Substitutions in a minibinder against adenylate kinase

The target is adenylate kinase, with the sequence: MRIILLGPPGAGKGTQAKLISEEFSIPHISTGDIFRANIKEKTPLGIEAKRYIDNGQLVPDEVTIGIVKDRLTKDDCDNGFLLDGFPRTVAQAEALDEFLKGINKELDVALLIKVPEEFILERMTGRRVCTSCGASYHIRFNPPKIEGKCDICDNELIQRKDDTEATVKERLEVYSKQTYPLINYYKDNGIISEVNGTESINEVFGNISNILGRDK

The starting minibinder, the first baseline, is: EEYLTEEDKETAEDLLFMNDAHLREFILFRYREVGSVEAARHRVTLFAKYLGDEDLARSLVRRAEPFLRELQ

A model of the two together, with the target as the first chain:
């Protein structure tokens, strides 16, 4: 089972990725994790990626694709994988498809966890941060004992600028613009599947399991 | 006790894929209203440390420093 995981920030991708990985006995491969591993181990590609990062430059797609390909050739990926954070562009998606075709494999599904804008807005705009210690709260889901005050150090709580409604809407617009071509690529390939990410963890996972396991 | 939400952990990983122009926008949008440069620096440092490699964390904090000073 070879899966691409898509969804906006706050969609619950991490929670579902863990459940999928355990249920289907496939590795959860985070692009962040494999970058860090290559950099720490000083692989040729890790050294090259680190150089771009150190200089405040984007890592070229060729380097990122190479790091992902190297990970996917490991024995634990023989029966499949769950990719998170890659591809991020259509060019990367095409390169992944070409690589898999070259080893007589293909993606089974691009799984999109959909979350309505209003759900994300509530999660992000309700966040509060202590100005002194950085402790994080949510006015509804994890409220402080006293409104506007940190439970730990009693200092003022604030809403971060990027958690205001206007800023969150702008960030969601940027996300949609960046991800929309990728979603269309996988729709055109006929492998996209969508689930409602606002349901309970178990309900979302049940729907995912039905998509992934009903034919296999 | 320094609590990173799941969204915070995703944000920390995104730092690996930011050039300096994007990193500047990230810092200014997140922390202009925080009230102190020190609190903003602390949060950026926590994100960098979450990535788990000392050299990488030091590099990201070094890159962020001029943008953190813009908050003053």
């Amino acid at each position: 089972m070879r899966i691409i995981l898509l969804g906006p920030p706050g969609a619950g991708k991490g929670t579902q990725a863990k459940l999928i990985s355990e249920e289907f006995s496939i590795p959860h491969i985070s692009t962040g994790d494999i970058f860090r591993a290559n950099i720490k181990e000083k692989t040729p590609l890790g050294i090259e990626a680190k150089r771009y990062i150190d200089n405040g430059q984007l890592v070229p797609d060729e380097v990122t694709i190479g790091i992902v390909k190297d990970r996917l050739t490991k024995d634990d990926c023989d029966n499949g994988f769950l990719l998170d954070g890659f591809p991020r562009t259509v060019a990367q998606a095409e390169a992944l498809d070409e690589f898999l075709k070259g080893i007589n494999k293909e993606l089974d599904v691009a799984l999109l966890i959909k979350v309505p804008e209003e759900f994300i807005l509530e999660r992000m705009t309700g966040r509060r941060v202590c100005t002194s210690c950085g402790a994080s709260y949510h006015i509804r889901f994890n409220p402080p004992k006293i409104e506007g005050k940190c439970d730990i150090c009693d200092n003022e709580l604030i809403q971060r600028k990027d958690d205001t409604e206007a800023t969150v809407k702008e960030r969601l617009e940027v996300y949609s613009k960046q991800t929309y071509p990728l979603i269309n690529y996988y729709k055109d390939n006929g492998i996209i599947s969508e689930v409602n990410g606002t349901e309970s963890i178990n309900e979302v996972f049940g729907n995912i399991s039905n998509i992934l396991g009903r034919d296999k | 006790e320094e609590y990173l939400t799941e969204e915070d952990k995703e944000t920390a990983e995104d730092l690996l894929f930011m050039n300096d122009a994007h990193l500047r926008e990230f810092i200014l949008f997140r922390y202009r209203e925080v009230g102190s440069v020190e609190a903003a620096r602390h949060r950026v440092t926590l994100f960098a440390k979450y990535l788990g490699d000392e050299d990488l964390a030091r590099s990201l904090v070094r890159r962020a420093e001029p943008f953190l000073r813009e908050l003053q």

All structures and effects on binding here come from a structure prediction model, and are plausible estimates rather than measurements.

The first variant carries Arg43→Asn in binder helix 3, and it ranks about level with the baseline. Arg43 lies near the target's Arg160, another positive charge, whereas the neutral asparagine only grazes the target's Gly134. Removing the apparent repulsion brings no clear benefit, so Arg43 stays.

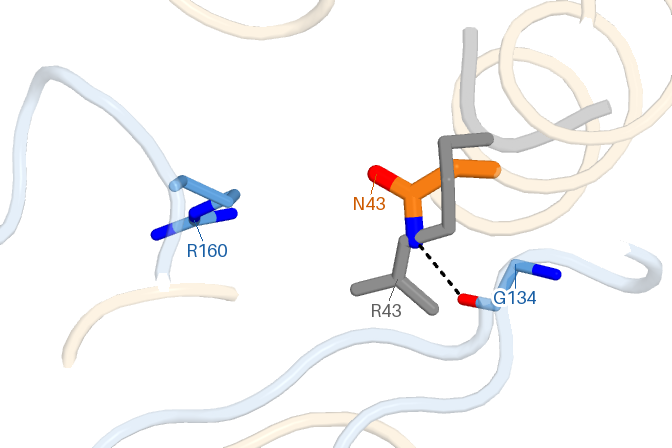
Arg43→Asn near target Gly134 and Arg160, with the old side chain in gray, the new one in orange and target residues in blue. Here and below, any dashes link polar atoms that lie close in one sampled model; the discussion ignores those that don't recur across predictions.

With Arg63→Trp in helix 4, predicted binding is much weaker. Arg63 hydrogen-bonds to the backbone of target Ile53 and rests against target Gly56, while the tryptophan variant cannot be placed reliably. A bulky, rigid ring is probably a poor replacement for a flexible donor that reaches the backbone.

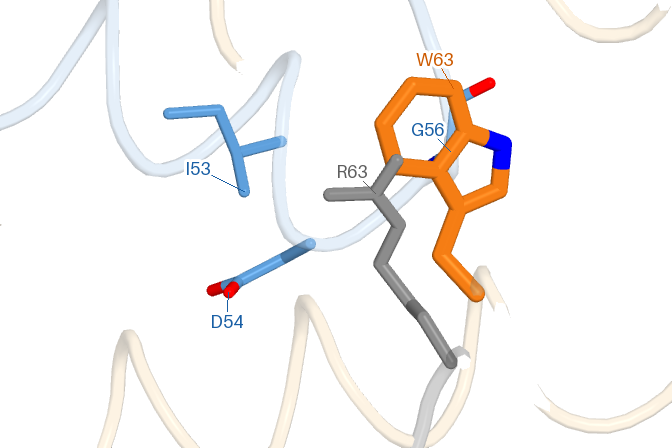
Arg63→Trp beside target Ile53, Asp54 and Gly56.

Ala39→Tyr, in helix 3, ranks far higher and becomes the baseline. Alanine makes no consistent contact, but tyrosine lies against the target's Lys161 and Asp162 and hydrogen-bonds to the latter. The binder's Tyr31 also comes to rest on that aspartate. The long, polar-tipped side chain appears to bridge a gap to this target loop.

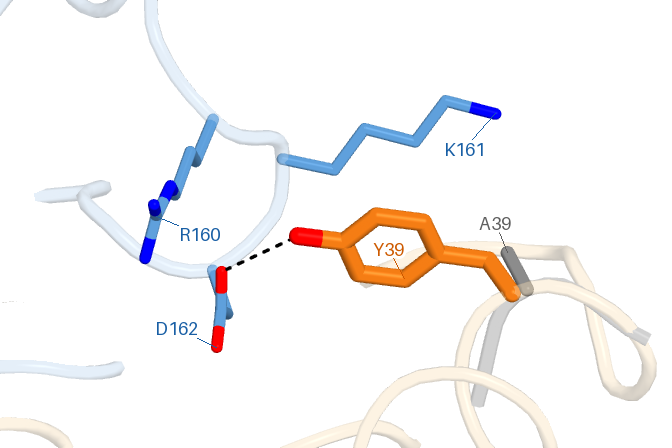
Ala39→Tyr with target Arg160, Lys161 and Asp162, the old binder superimposed on the new pose.

The variant with Leu16→Phe in helix 1 is expected to be a much weaker binder. Leucine only brushes the target's Gly32, Phe35, Arg36, Ile53 and Val59, which might suggest spare room. Yet phenylalanine yields no dependable binding mode, perhaps because this baseline cannot readily accommodate the ring.

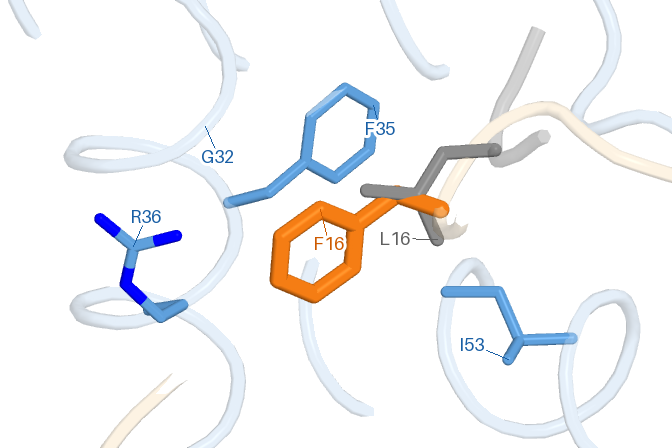
Leu16→Phe among target Gly32, Phe35, Arg36 and Ile53.

Asn19→Thr, in the loop between binder helices 1 and 2, ranks far lower. Asparagine sits against the target's Gln57 and Leu58, and with threonine the binder's placement becomes uncertain. Threonine is also small and polar, but it branches next to the backbone and may not suit this turn.

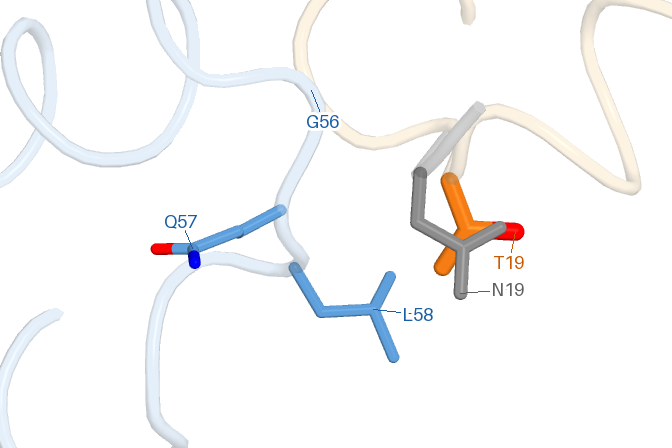
Asn19→Thr with target Gly56, Gln57 and Leu58, the variant superimposed on the earlier design's pose.

Asp8→Tyr in helix 1 makes predicted binding much weaker. Asp8 forms a salt bridge with the target's Arg160, and the variant has no well-defined position on the target. Tyrosine removes the charge and adds bulk, and either could be responsible.

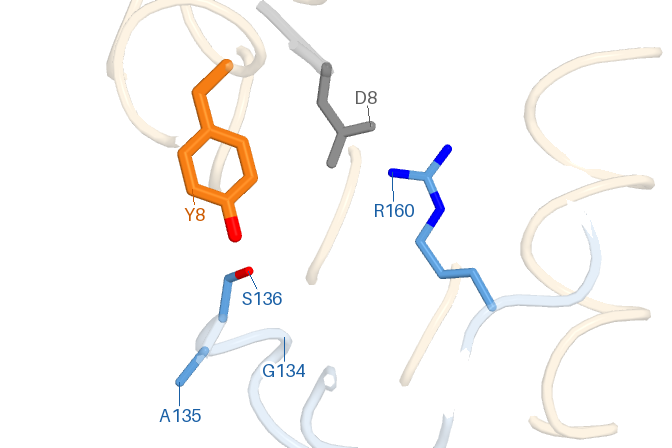
Asp8→Tyr near target Gly134, Ala135, Ser136 and Arg160.

With Glu13→Asp, also in helix 1, the design is expected to be a stronger binder, and the substitution is carried forward. Both acids touch target Gly32, form a salt bridge with target Arg36 and sit near the like-charged target Asp33. Aspartate gives up a hydrogen bond to target Ser30, while binder Ser59 settles against target Asp54. The shorter side chain may let the binder seat better while keeping the charge pair.

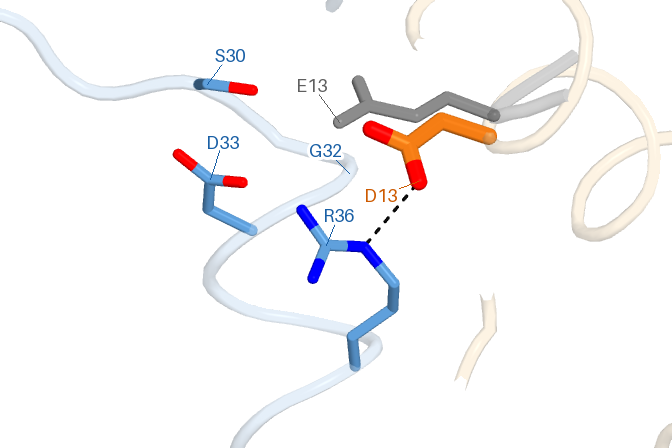
Glu13→Asp beside target Ser30, Gly32, Asp33 and Arg36.

On the baseline that now contains Asp13, Leu16→Phe ranks lower. Leucine rests on target Ile53, whereas phenylalanine meets target Gly32, Phe35, Arg36 and Ile39, and the binder moves. Its Asp53 gains a salt bridge to target Lys50, but its Arg30 loses one to target Asp162 and its Tyr3 leaves target Gly134. The local gain seems to cost contacts farther away.

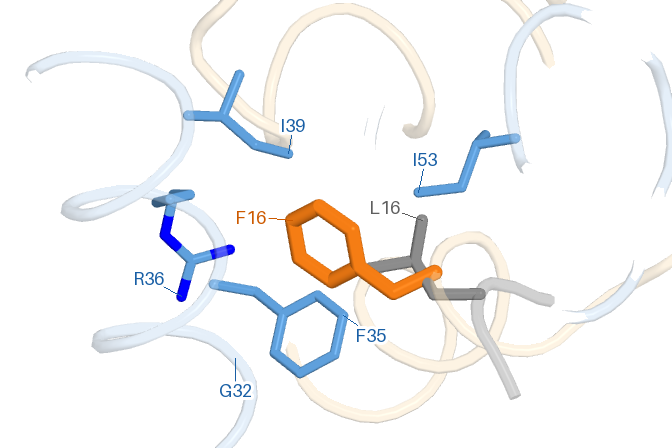
Leu16→Phe with target Gly32, Phe35, Arg36, Ile39 and Ile53.

For Asn19→Leu, in the loop after helix 1, predicted binding is far weaker. The fit of asparagine against target Gln57 and Leu58 gives way to an unreliable complex. Since polar threonine and nonpolar leucine both fare badly, the site probably depends on asparagine's particular shape or backbone preferences.

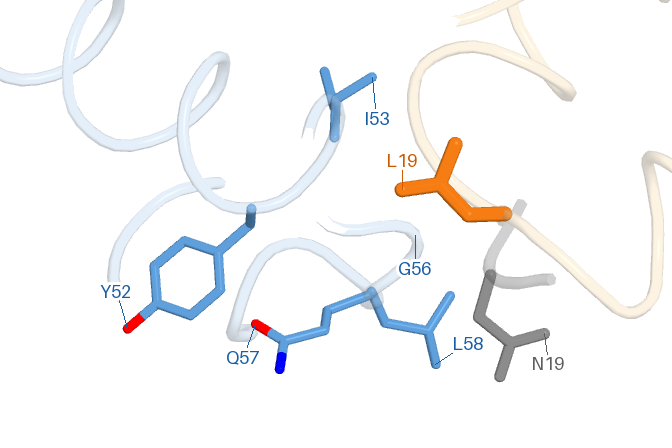
Asn19→Leu with target Tyr52, Ile53, Gly56, Gln57 and Leu58, the variant overlaid on the earlier design's pose.

Tyr50→Phe in helix 3 ranks far below the baseline. Tyrosine lies against the target's Arg36, but phenylalanine keeps no stable contact. The binder shifts, pairing its Glu33 with target Arg160 while drawing its Glu7 off target Met124 and its Arg30 off target Arg171. Only a hydroxyl is removed, so that group likely helps hold the ring at the interface.

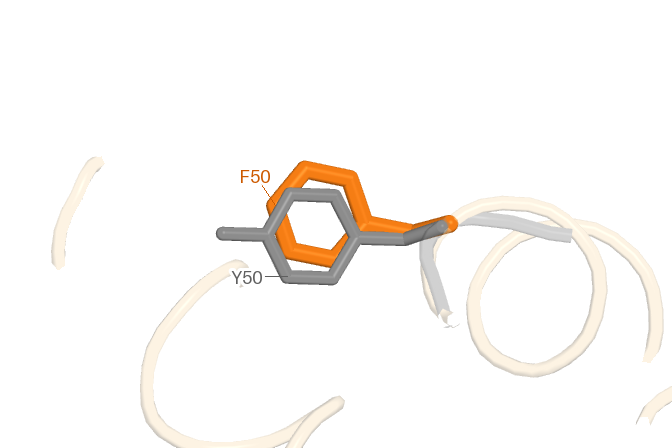
Tyr50→Phe, the old binder overlaid on the new pose, with no target residue near enough to draw.

Phe17→Ile in helix 1 is expected to give a much weaker binder. The ring contacts the target's Thr31, Phe35 and Arg88, of which isoleucine reaches only Phe35. Binder His22 also parts from target Leu58. A broad, flat side chain apparently spans this patch in a way that a smaller, branched one cannot.

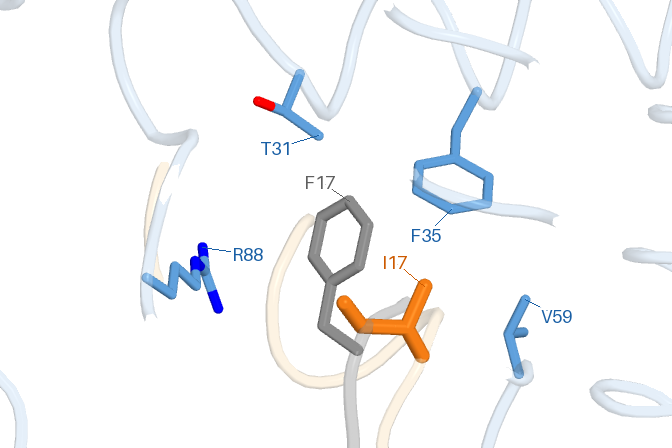
Phe17→Ile among target Thr31, Phe35, Val59 and Arg88.

With Tyr50→Gly in helix 3, the variant ranks far lower. The contact with target Arg36 disappears, and new interactions elsewhere, including a salt bridge from binder Arg43 to target Asp162, do not compensate. Glycine may also loosen the helix, but the lost arginine contact is shared with the phenylalanine variant and is the simpler explanation.

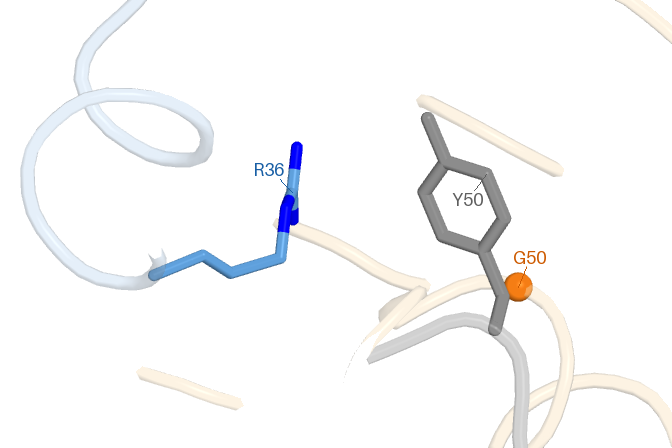
Tyr50→Gly beside target Arg36.

Arg30→Lys in helix 2 weakens predicted binding. Arginine forms a salt bridge with target Asp162 and lies along target Arg171 despite their like charges. Lysine keeps neither interaction and remains near the positive target Arg160. The binder repositions, and its Asp8 loses the salt bridge to that arginine. Charge alone seems insufficient here without arginine's reach and flat end group.

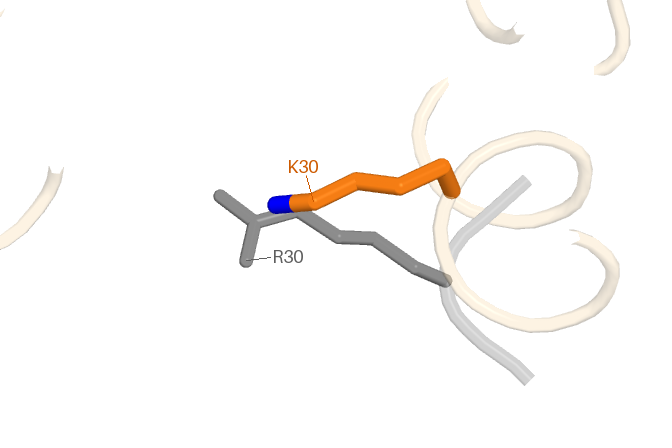
Arg30→Lys, the old binder superimposed on the new pose, with no target residue close enough to show.

Ser36→Asp, in the loop before binder helix 3, ranks higher and joins Tyr39 and Asp13 in the baseline. Serine scarcely reaches the target's Lys161, whereas aspartate forms a salt bridge with it. Binder Asp53 also picks up a contact with target Ile39. The new charge pair is the likely source of the gain.

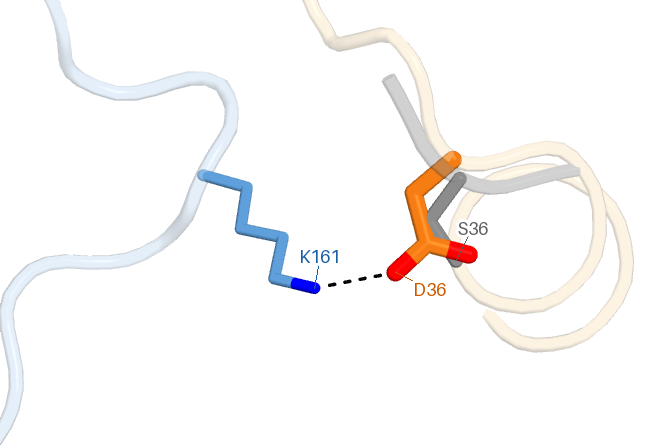
Ser36→Asp beside target Lys161.

On the baseline with Asp36, Leu16→Phe leaves predicted binding about the same, and leucine is retained. The ring again trades target Ile53 for target Gly32, Phe35, Arg36 and Ile39. Binder Asp53 pairs with target Lys50, but target Arg36 loses its hydrogen bond with binder Tyr50 and its contact with binder Leu51. These changes may cancel, though the contacts do not show why this baseline is more tolerant.

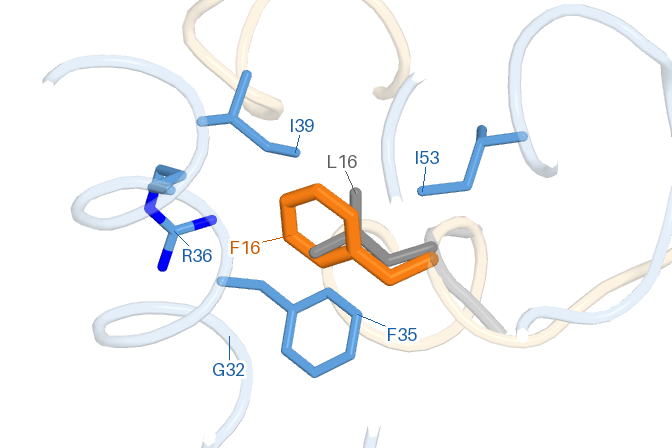
Leu16→Phe surrounded by target Gly32, Phe35, Arg36, Ile39 and Ile53.

The Phe29→Arg variant, altered in helix 2, is expected to be a weaker binder. Phenylalanine makes a nonpolar contact with target Val174, while arginine only skims target Asp162. The binder moves, bringing its Glu33 to target Arg160 but breaking the salt bridges from its Glu7 to target Arg171 and its Asp8 to target Arg160. The ring may help keep the binder in register.

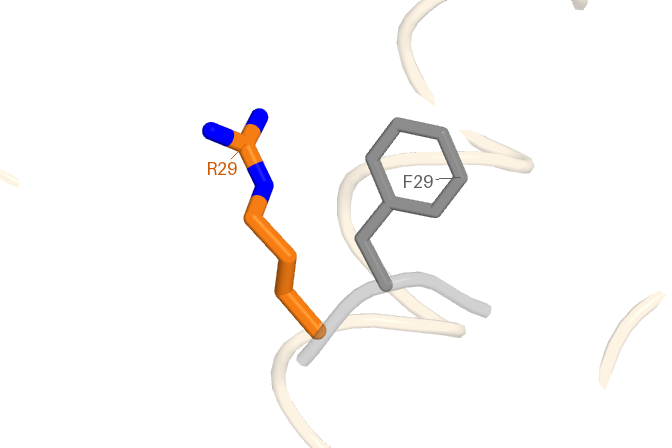
Phe29→Arg, the old binder overlaid on the new pose, with no target residue within drawing range.

Tyr39→Ala in helix 3 ranks far lower, so tyrosine stays. Alanine hardly reaches target Lys161 and loses both the packing and the hydrogen bond with target Asp162. Binder Val34 also leaves that aspartate, and binder Phe29 leaves target Val174. This mirrors the opposite substitution and suggests that Asp36 cannot stand in for the tyrosine.

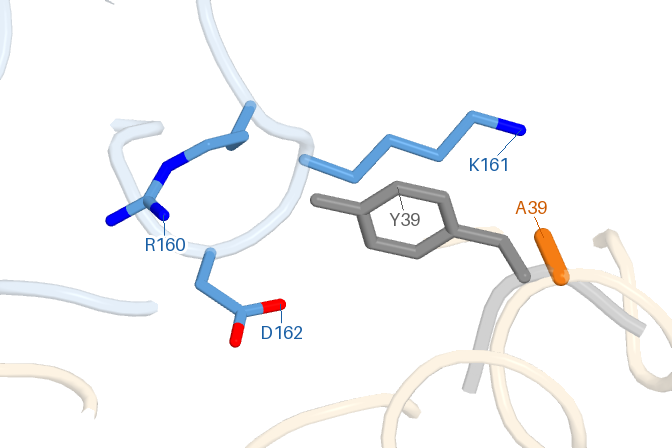
Tyr39→Ala near target Arg160, Lys161 and Asp162.

With Tyr3→Lys, in the binder's N-terminal loop, predicted binding is essentially unchanged, and the baseline is kept. Tyr3 touches target Gly134 and has a backbone-mediated hydrogen bond with target Arg160, while lysine makes no lasting contact. Binder Arg30 also loses its salt bridge to target Asp162, and binder Leu56 gains a contact with target Ile39. The contacts do not explain why the losses cost so little.

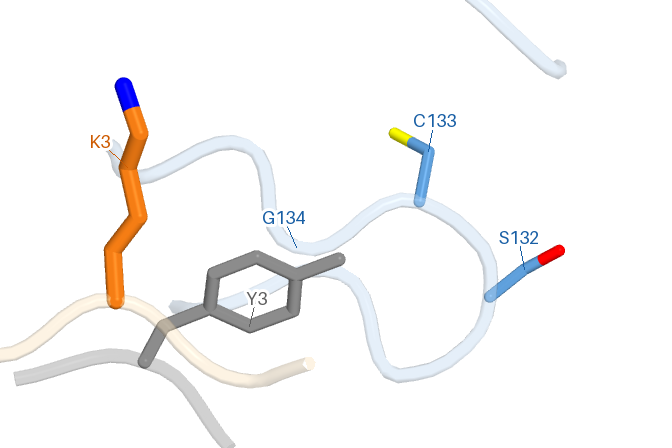
Tyr3→Lys near target Ser132, Cys133 and Gly134.

The best design overall combines Glu13→Asp, Ser36→Asp and Ala39→Tyr. It ranks far higher than the start, and its interface is predicted with confidence.

Its sequence is: EEYLTEEDKETADDLLFMNDAHLREFILFRYREVGDVEYARHRVTLFAKYLGDEDLARSLVRRAEPFLRELQ

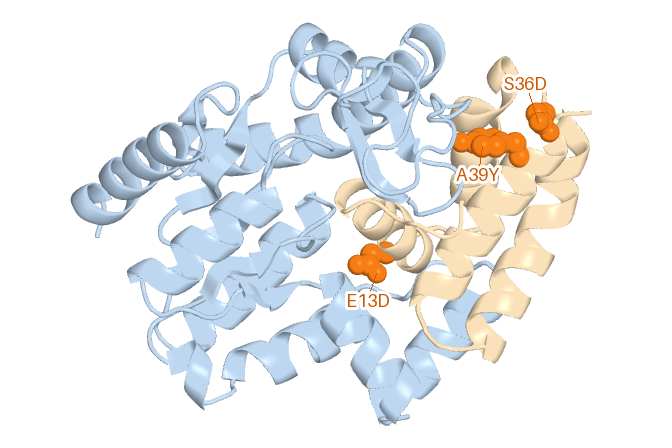
The whole final complex, with the target in pale blue, the binder in pale orange and side chains that differ from the start as orange spheres.

The predictions favor a binder that engages the target loop from Arg160 to Asp162 with matching chemistry. That means an acid at binder position 8 for target Arg160, another at 36 for target Lys161, and arginine at 30 for target Asp162. Tyrosine at 39, which both packs and hydrogen-bonds on this loop, gives the largest predicted gain.

Around the target's Thr31 to Arg36, they favor the shorter acid at binder position 13, an aromatic ring at 17 and tyrosine, hydroxyl included, at 50. Along the target's Ile53 to Leu58, they favor asparagine at binder position 19 and arginine at 63. Phenylalanine is preferred to arginine at binder position 29, facing target Val174.

The changes to avoid, by these predictions, are large aromatics at binder positions 8 and 63, smaller side chains at 17, 39 and 50, and seemingly mild swaps such as Asn19→Thr and Arg30→Lys. Leucine is the safer choice at binder position 16, where phenylalanine ranges from neutral to very unfavorable depending on the baseline. Binder positions 3 and 43 each tolerate the one substitution tried there, with no predicted gain.